# Tuning a minibinder against a MarR-type helix-turn-helix protein

The target is an HTH marR-type domain-containing protein from Alphaproteobacteria, possibly one domain of a longer chain, and the binder is a 94-residue minibinder.

Target sequence: MRNDHSIRILINRLARLDSAAGWDGDLNPTQRAALEYLSEANQFSRSPSHVADYLGTTRGTMSQTLKALMRKGYAAEHRQKSDQRSISYELTEAGIAAVTEPNPIADAIGNLPTSVQDALKDGLLQGLRLALAANGGQSFGRCKTCAYHDAASENGFCTLLGLKLEPGENNKICIEHKEA

Starting binder sequence: SKIDQTILDDFLDVQENFQFVKSQSQDLYKDPEFPNSPRLDELGEEAAELESRFNELMAKLGSLDSDDEEEIEEQIKEFLKEFKEFKKEFKKLL

Folding the sequences together gives this model.
Amino acid sequence: MRNDHSIRILINRLARLDSAAGWDGDLNPTQRAALEYLSEANQFSRSPSHVADYLGTTRGTMSQTLKALMRKGYAAEHRQKSDQRSISYELTEAGIAAVTEPNPIADAIGNLPTSVQDALKDGLLQGLRLALAANGGQSFGRCKTCAYHDAASENGFCTLLGLKLEPGENNKICIEHKEA
Amino acid sequence: SKIDQTILDDFLDVQENFQFVKSQSQDLYKDPEFPNSPRLDELGEEAAELESRFNELMAKLGSLDSDDEEEIEEQIKEFLKEFKEFKKEFKKLL
């Protein structure tokens, strides 16, 4: 059996196990995935359309998911200062607590030697970049690795948006990310 | 308005659960290492029946008046119990 085929099957099995683990308690797997994305996304990347694009679903479906998260007290919506017609989402304290709960897949990987974890992360990131480049897909990378990121400023500067980043935002997922 | 909000929230969540079940079933049918296609077929039939009952209860909620609320709430509770057992069995395949 070829290594690339075996790795693809293993990725699918791990994703299935992760989804099953997320299908417990009062969150379903789609709600948990949306909440987890919101915890990692920068302030400009948290609209219903952005979450839908990242998760590979429709805006209408994701709007319903986000409403459920609000009803349950895990997320709150607000209008962005730059565009009152834009809706953005933030995690509540309950939402933050939910995404920081132990995850059995993360725990299993965490028991591997650190060098193996680093190699796995690097290999998966490179594979993801190649797959996205082949399809012209959005990278959803972190601002620190973005073509528009200027590291000369203390917290970084985004040349696309023409603004200084808030502390910690340079390590968040950006919908406008472009590989350098 | 008299139906317990927690019960109603749990019920409304079920729609996304059916979408998840359909997606995972498609993934399992494609997995060459998955040996349990007959059980997946059986659970697929159960999912279809449960989805039909979900849609019927949703329709009743859309036409709800105050005299029907207790009966519909009990039907939703019974549905949620059956869905919980289905979820338990389906997760064994994952």
């Amino acid at each position: 059996m070829r290594n690339d085929h075996s790795i693809r099957i293993l990725i699918n099995r791990l994703a299935r196990l992760d989804s099953a683990a997320g299908w417990d308690g009062d969150l379903n797997p789609t709600q948990r995935a949306a909440l987890e994305y919101l915890s990692e996304a920068n302030q400009f990347s948290r609209s219903p359309s952005h979450v839908a694009d990242y998760l590979g679903t429709t805006r209408g479906t994701m709007s319903q998911t986000l409403k459920a998260l609000m009803r349950k007290g895990y997320a709150a919506e607000h209008r962005q200062k730059s565009d009152q017609r834009s809706i953005s989402y933030e995690l509540t304290e309950a939402g933050i607590a939910a995404v920081t709960e132990p995850n059995p897949i993360a725990d299993a990987i965490g028991n591997l030697p650190t060098s193996v974890q680093d190699a796995l992360k690097d290999g998966l990131l490179q594979g993801l970049r190649l797959a996205l480049a082949a399809n012209g897909g959005q990278s959803f990378g972190r601002c620190k690795t973005c073509a528009y990121h200027d590291a000369a400023s203390e917290n970084g500067f985004c040349t696309l948006l023409g603004l200084k980043l808030e502390p910690g935002e340079n390590n968040k997922i950006c919908i406008e990310h472009k590989e350098a | 308005s008299k139906i317990d909000q927690t019960i109603l929230d749990d019920f409304l969540d079920v729609q996304e659960n059916f979408q998840f079940v359909k997606s995972q079933s498609q993934d399992l049918y494609k997995d060459p290492e998955f040996p349990n296609s007959p059980r997946l077929d059986e659970l697929g039939e159960e999912a279809a029946e449960l989805e039909s009952r979900f849609n019927e209860l949703m329709a009743k909620l859309g036409s709800l008046d105050s005299d029907d609320e207790e009966e519909i709430e009990e039907q939703i509770k019974e549905f949620l119990k059956e869905f919980k057992e289905f979820k338990k069995e389906f997760k064994k395949l994952l």

The target site includes the helical residues I9, R16, L17, S19 and A20, a loop carrying W23, D24, D26 and N28, and then P29, T30, Q31, T65, A68, R71 and K72, again in helices.

The starting binder meets this surface mainly through helix 1. Its D9 and D13 form salt bridges with target R71 and K72, and its E16 hydrogen-bonds to target N28, Q31 and T65. Target W23 is surrounded by binder N17, F20 and V21 from helix 1 and F83, K87, F90 and K91 from helix 3. Binder L28, D31 and L94 gather around target R16.

All structures here are predicted, and every outcome is computed from their interfaces rather than measured. Each mutant is compared with the parent sequence, meaning the best design up to that point. Changes always refer to binder residues.

## 1. N17→I

N17→I scores far below the parent sequence. In the parent, this helix 1 asparagine lies against target W23 and hydrogen-bonds to it. The mutant cannot be placed on the target with confidence, so its contacts are unknown. Isoleucine is branched and has no polar side-chain atoms, which suggests that a hydrophobic surface alone cannot replace the amide here. The change is dropped.

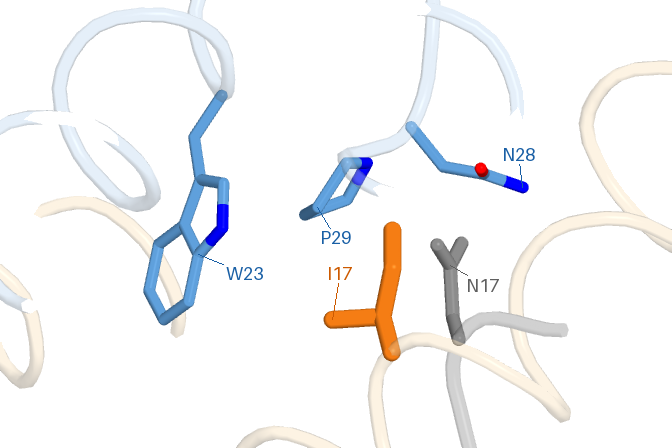
N17→I near target W23, N28 and P29, with the old side chain in gray, the new one in orange and target residues in blue. Throughout, dashed lines are the polar contacts of just the one model drawn; a bond that most other predictions lack is treated as absent in the text.

## 2. F20→I

With F20→I, the modelled interaction is about as strong as before. The helix 1 phenylalanine rests against target S19, W23 and P29, while isoleucine keeps W23 and P29 and trades S19 for N28.

The neighbours adjust as well. Binder N17 moves its hydrogen bond from target W23 to N28, and binder Q24 gains hydrogen bonds to target S19 and W23. Binder P32 and F83 lose touch with target I9 and W23, respectively. These gains and losses may cancel, and the parent sequence stays.

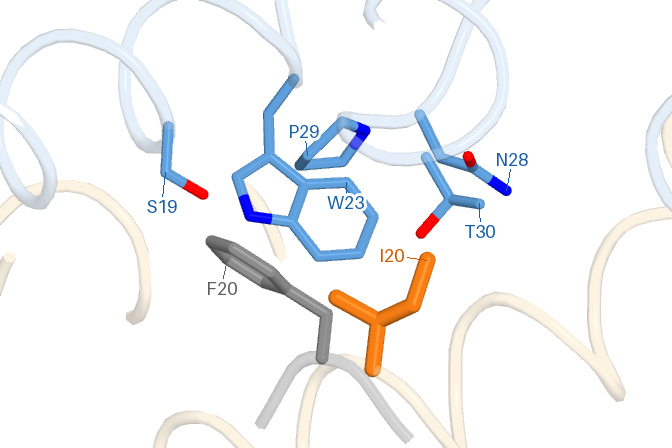
F20→I beside target S19, W23, N28, P29 and T30.

## 3. L12→F/L94→W

The modelled interaction gets much weaker with L12→F/L94→W. In helix 1, L12 only grazes target R71, and phenylalanine finds no lasting partner. At the binder's C-terminus, tryptophan keeps the leucine's contacts with target R16 and A20 and also reaches L17. Elsewhere, binder E16 loses its hydrogen bond to target Q31.

The larger side chains may shift how helix 1 sits, though the contacts do not fully explain so large a drop. Neither change can be singled out, and both are discarded.

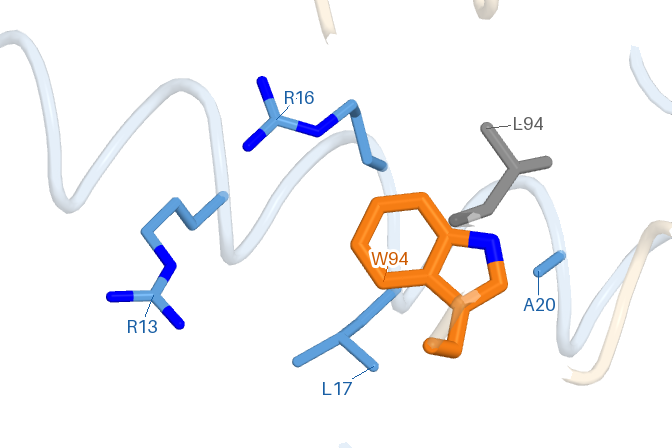
L94→W with target R13, R16, L17 and A20.

## 4. D13→Y/Q24→L

D13→Y/Q24→L, a pair of helix 1 changes, scores well below the parent sequence and gives no reliable model of the complex. In the parent, D13 hydrogen-bonds to target Q31 and forms a salt bridge with K72, whereas Q24 just brushes target R16. Replacing a compact carboxylate with a bulky neutral ring is a plausible cause, but the loss of the glutamine could also matter. Neither change is kept.

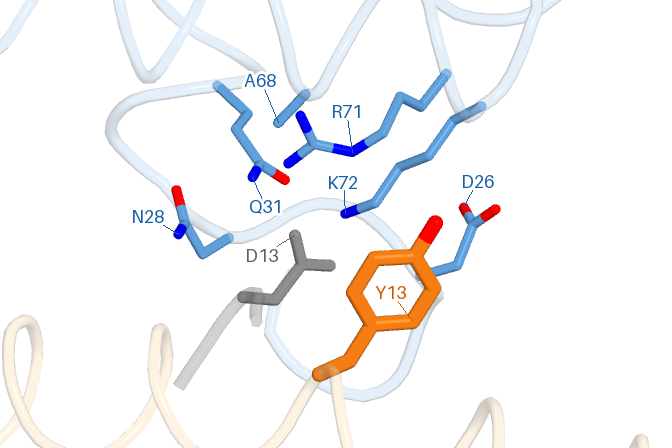
D13→Y among target D26, N28, Q31, A68, R71 and K72.

## 5. L12→I/F90→I

For L12→I/F90→I, the modelled interaction is far weaker, and the binder's placement becomes uncertain. The parent's L12 has only a marginal contact with target R71, while F90 in helix 3 leans against target W23. Isoleucine lacks the broad aromatic face of phenylalanine, and its branching near the backbone suits helices less well than leucine does. Either effect could contribute. The parent sequence is retained.

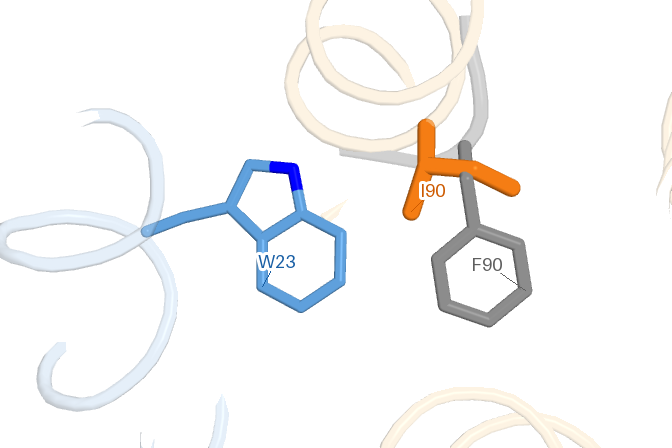
F90→I next to target W23.

## 6. E16→K/F20→L

E16→K/F20→L scores far below the parent sequence, with no dependable binding arrangement predicted. Both positions lie in helix 1. E16 hydrogen-bonds to target N28, Q31 and T65 and touches T30, while F20 covers target S19, W23 and P29.

Lysine reverses the charge and cannot accept hydrogen bonds as glutamate does. Since isoleucine is tolerated at position 20, lysine is the likelier cause, but leucine is not tested alone. Both changes are left behind.

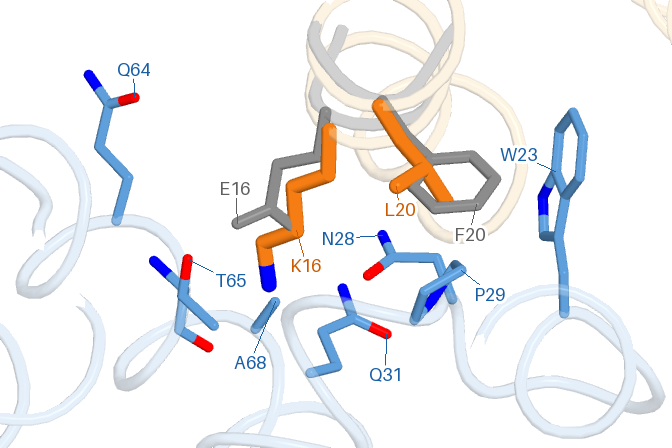
E16→K/F20→L laid onto the earlier design's pose, with target W23, N28, P29, Q31, Q64, T65 and A68.

## 7. F20→Y

F20→Y scores above the parent sequence. Tyrosine preserves the ring's contacts with target S19, W23 and P29, and adds hydrogen bonds to S19 and to the backbone of target A20.

The only chemical difference is a hydroxyl group, so the gain probably comes from reaching polar partners without giving up the existing fit. This mutant becomes the parent sequence.

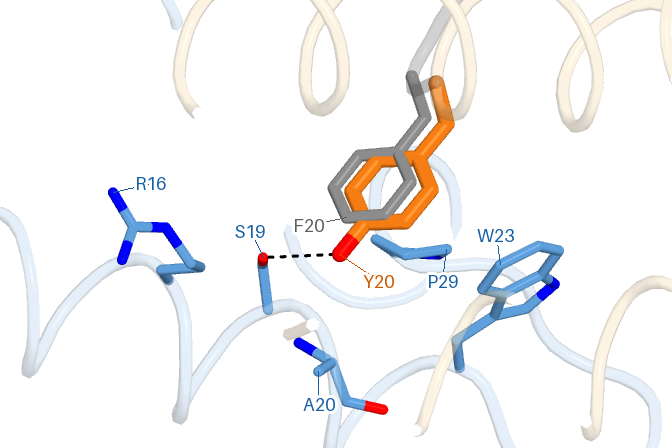
F20→Y with target R16, S19, A20, W23 and P29.

## 8. N17→H

N17→H weakens the modelled interaction. Like asparagine, histidine touches target W23 and hydrogen-bonds to it, and it also contacts target N28. In helix 3, binder F90 gains contact with W23 as F83 loses it.

The contacts offer no clear reason for the decline. Together with the isoleucine result, it suggests that this position is sensitive to shape as well as hydrogen bonding. N17 stays.

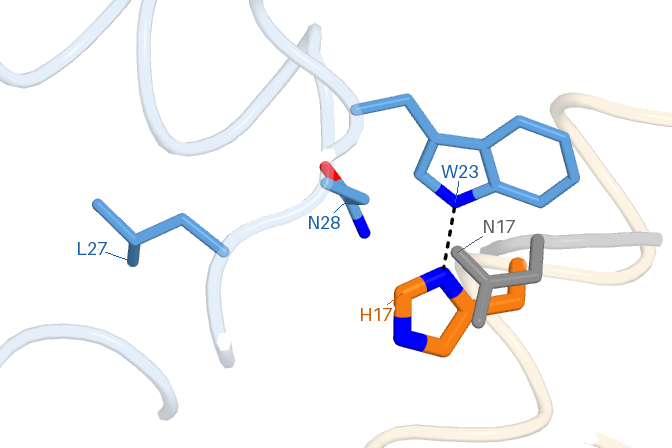
N17→H near target W23, L27 and N28.

## 9. F18→L/D68→E

The modelled interaction gets stronger with F18→L/D68→E. Neither position 18 in helix 1 nor position 68 in helix 3 makes lasting contact with the target, before or after. The visible gain is next door, where binder N17 forms a hydrogen bond to target N28.

A smaller residue at 18 might let helix 1 settle differently, and glutamate generally favors helices more than aspartate. Any effect appears indirect and cannot be assigned to one change. Both join Y20 in the parent sequence.

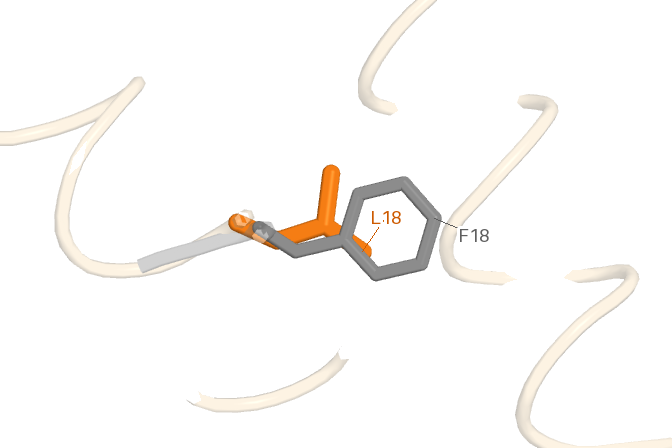
F18→L, with no target residue close enough to be drawn.

## 10. E16→T

E16→T scores about level with the parent sequence. The shorter threonine keeps a hydrogen bond to target N28 but gives up the glutamate's bonds to Q31 and T65 and its contact with T30. Meanwhile, binder K91 gains a salt bridge with target D24 and loses its bond to the target A20 backbone, and binder F83 parts from target W23.

Neither the negative charge nor the full hydrogen-bond network seems essential at position 16, although the new salt bridge may offset some loss. With no gain, E16 remains.

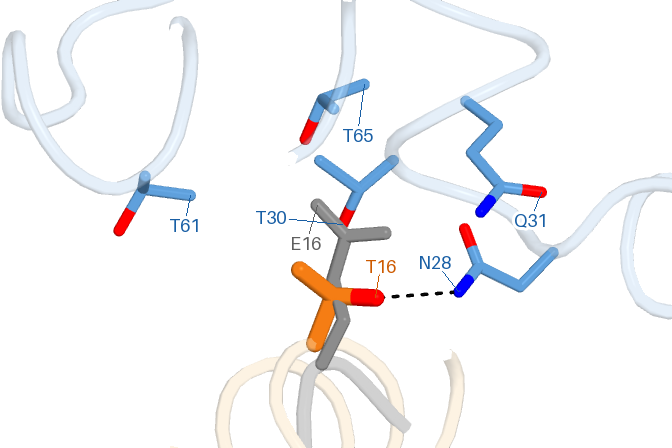
E16→T among target N28, T30, Q31, T61 and T65.

## 11. D9→N/E78→P

D9→N/E78→P strengthens the modelled interaction. In helix 1, the salt bridge from D9 to target R71 gives way to a hydrogen bond, and the asparagine also rests against target K72. A neutral amide can accept a hydrogen bond from arginine at a lower cost in shed water than a carboxylate, which may help.

Position 78 in helix 3 has no persistent target contact in either form. Proline usually disrupts helices, so this result is no general endorsement of it. The two contributions cannot be separated, and both changes carry forward.

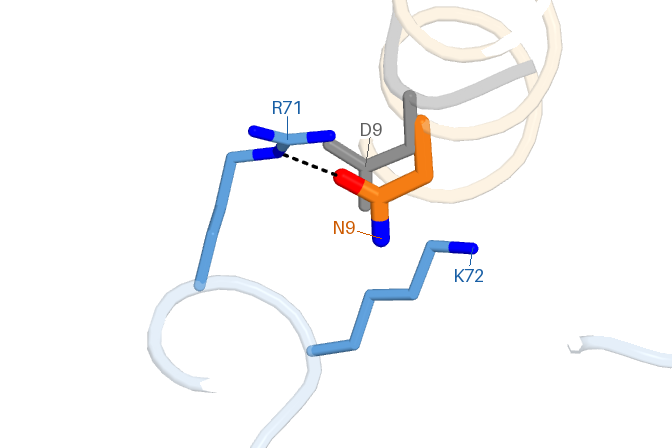
D9→N beside target R71 and K72.

## 12. N17→D/Y20→W

N17→D/Y20→W scores below the parent sequence. Aspartate keeps the contact with target W23 and the hydrogen bond to N28, and adds a bond to W23. Tryptophan lies against target S19, A20, W23 and P29 but lacks the tyrosine's hydrogen bonds to S19 and the A20 backbone.

In helix 3, binder K91 exchanges its bonds to the target A20 and W23 backbone for a salt bridge with D24, and binder F90 replaces F83 against W23. The lost hydrogen bonds, the larger ring or the new charge could each be responsible. Both changes are set aside.

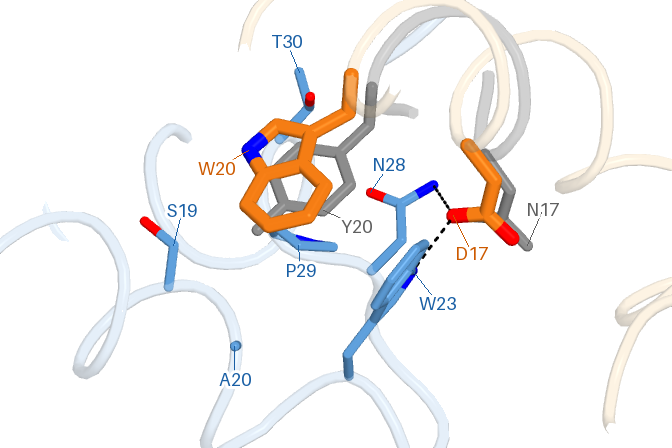
N17→D/Y20→W with target S19, A20, W23, N28, P29 and T30.

## 13. K30→Q

K30→Q leaves the modelled interaction essentially unchanged. At this position near the end of helix 1, neither lysine nor glutamine holds a contact with the target, so the positive charge seems to matter little. The parent sequence keeps K30.

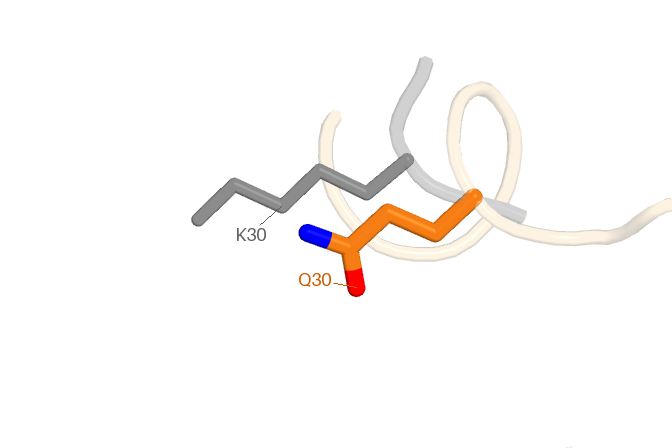
K30→Q, with no target residue near enough to show.

## 14. D27→Q

D27→Q scores on a par with the parent sequence. This helix 1 position has no consistent target partner as either aspartate or glutamine, which probably explains why removing its charge has little effect. The change is not adopted.

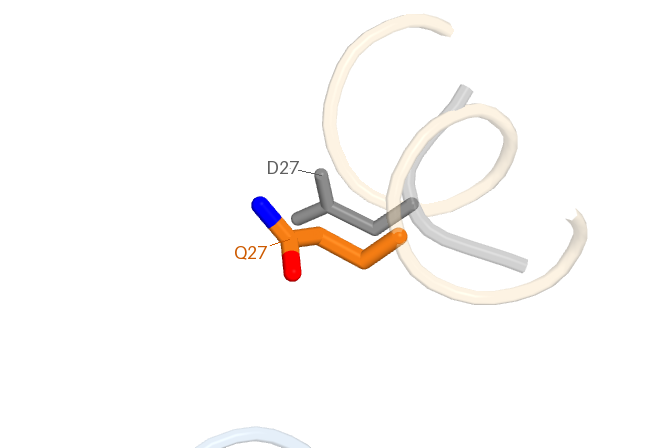
D27→Q, with no target residue within drawing range.

## 15. D13→N/L94→Y

With D13→N/L94→Y, the modelled interaction gets far weaker. Asparagine still hydrogen-bonds to target Q31, but the salt bridge with K72 becomes an ordinary hydrogen bond. Nearby, binder N9 loses its contacts with target R71 and K72, and binder D10 is no longer close to the like-charged target D26. At the C-terminus, tyrosine touches target A20 but loses the leucine's contact with R16.

Removing the charge at 13 may loosen this part of helix 1, especially with position 9 already neutral. However, both ends of the interface change together, so the cause remains open. Neither change is kept.

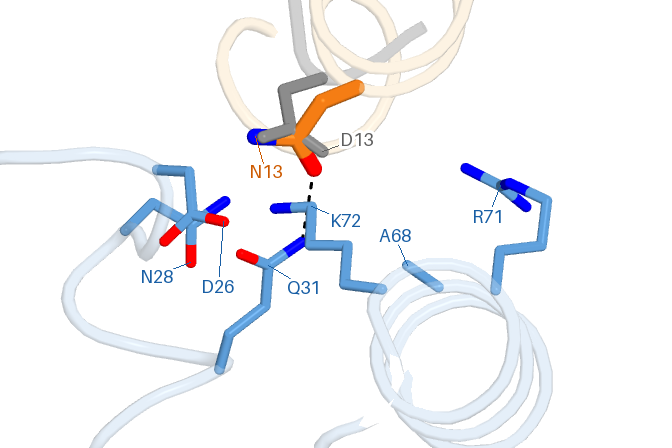
D13→N among target D26, N28, Q31, A68, R71 and K72.

## The resulting design

The best design is mutant 11, which has accumulated D9→N/F18→L/F20→Y/D68→E/E78→P. It scores far above the starting binder, and its interface is predicted with confidence.

Final binder sequence: SKIDQTILNDFLDVQENLQYVKSQSQDLYKDPEFPNSPRLDELGEEAAELESRFNELMAKLGSLDSDEEEEIEEQIKPFLKEFKEFKKEFKKLL

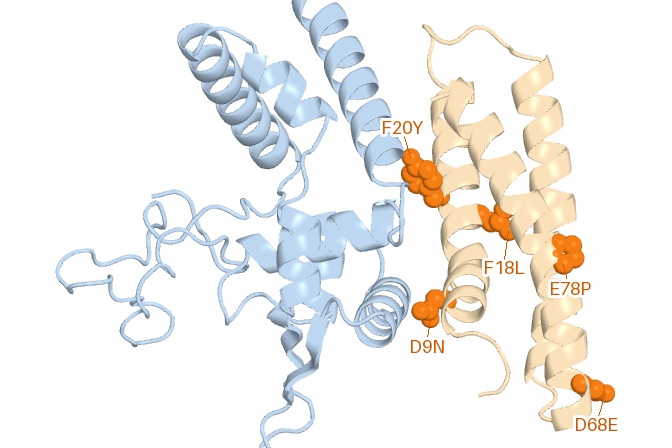
The whole final complex, with the target in pale blue, the binder in pale orange and side chains that differ from the start as orange spheres.

## What this target wants from a binder

The predictions favor a binder that surrounds target W23 and pairs with the polar groups beside it. The clearest preference is tyrosine at binder position 20, with its ring against target W23 and P29 and hydrogen bonds to S19 and the A20 backbone. Position 17 favors a small amide, since isoleucine and histidine each weaken the modelled interaction. Binder V21, F83, K87 and K91 complete the enclosure.

Facing target Q31, R71 and K72, the favored arrangement is an acidic D13, with a neutral asparagine accommodated at position 9. Position 16 accepts glutamate or threonine, both able to hydrogen-bond to target N28. Around target R16, the best model retains binder L28, the D31 salt bridge and a leucine at 94.

The predictions argue against replacing D13, L12 or F90, putting lysine at 16, or placing large aromatics at 94, although all of that evidence comes from paired changes. Removing the charge at 27 or 30 makes little computed difference, while the gain from F18→L/D68→E suggests that residues outside the interface are still worth exploring.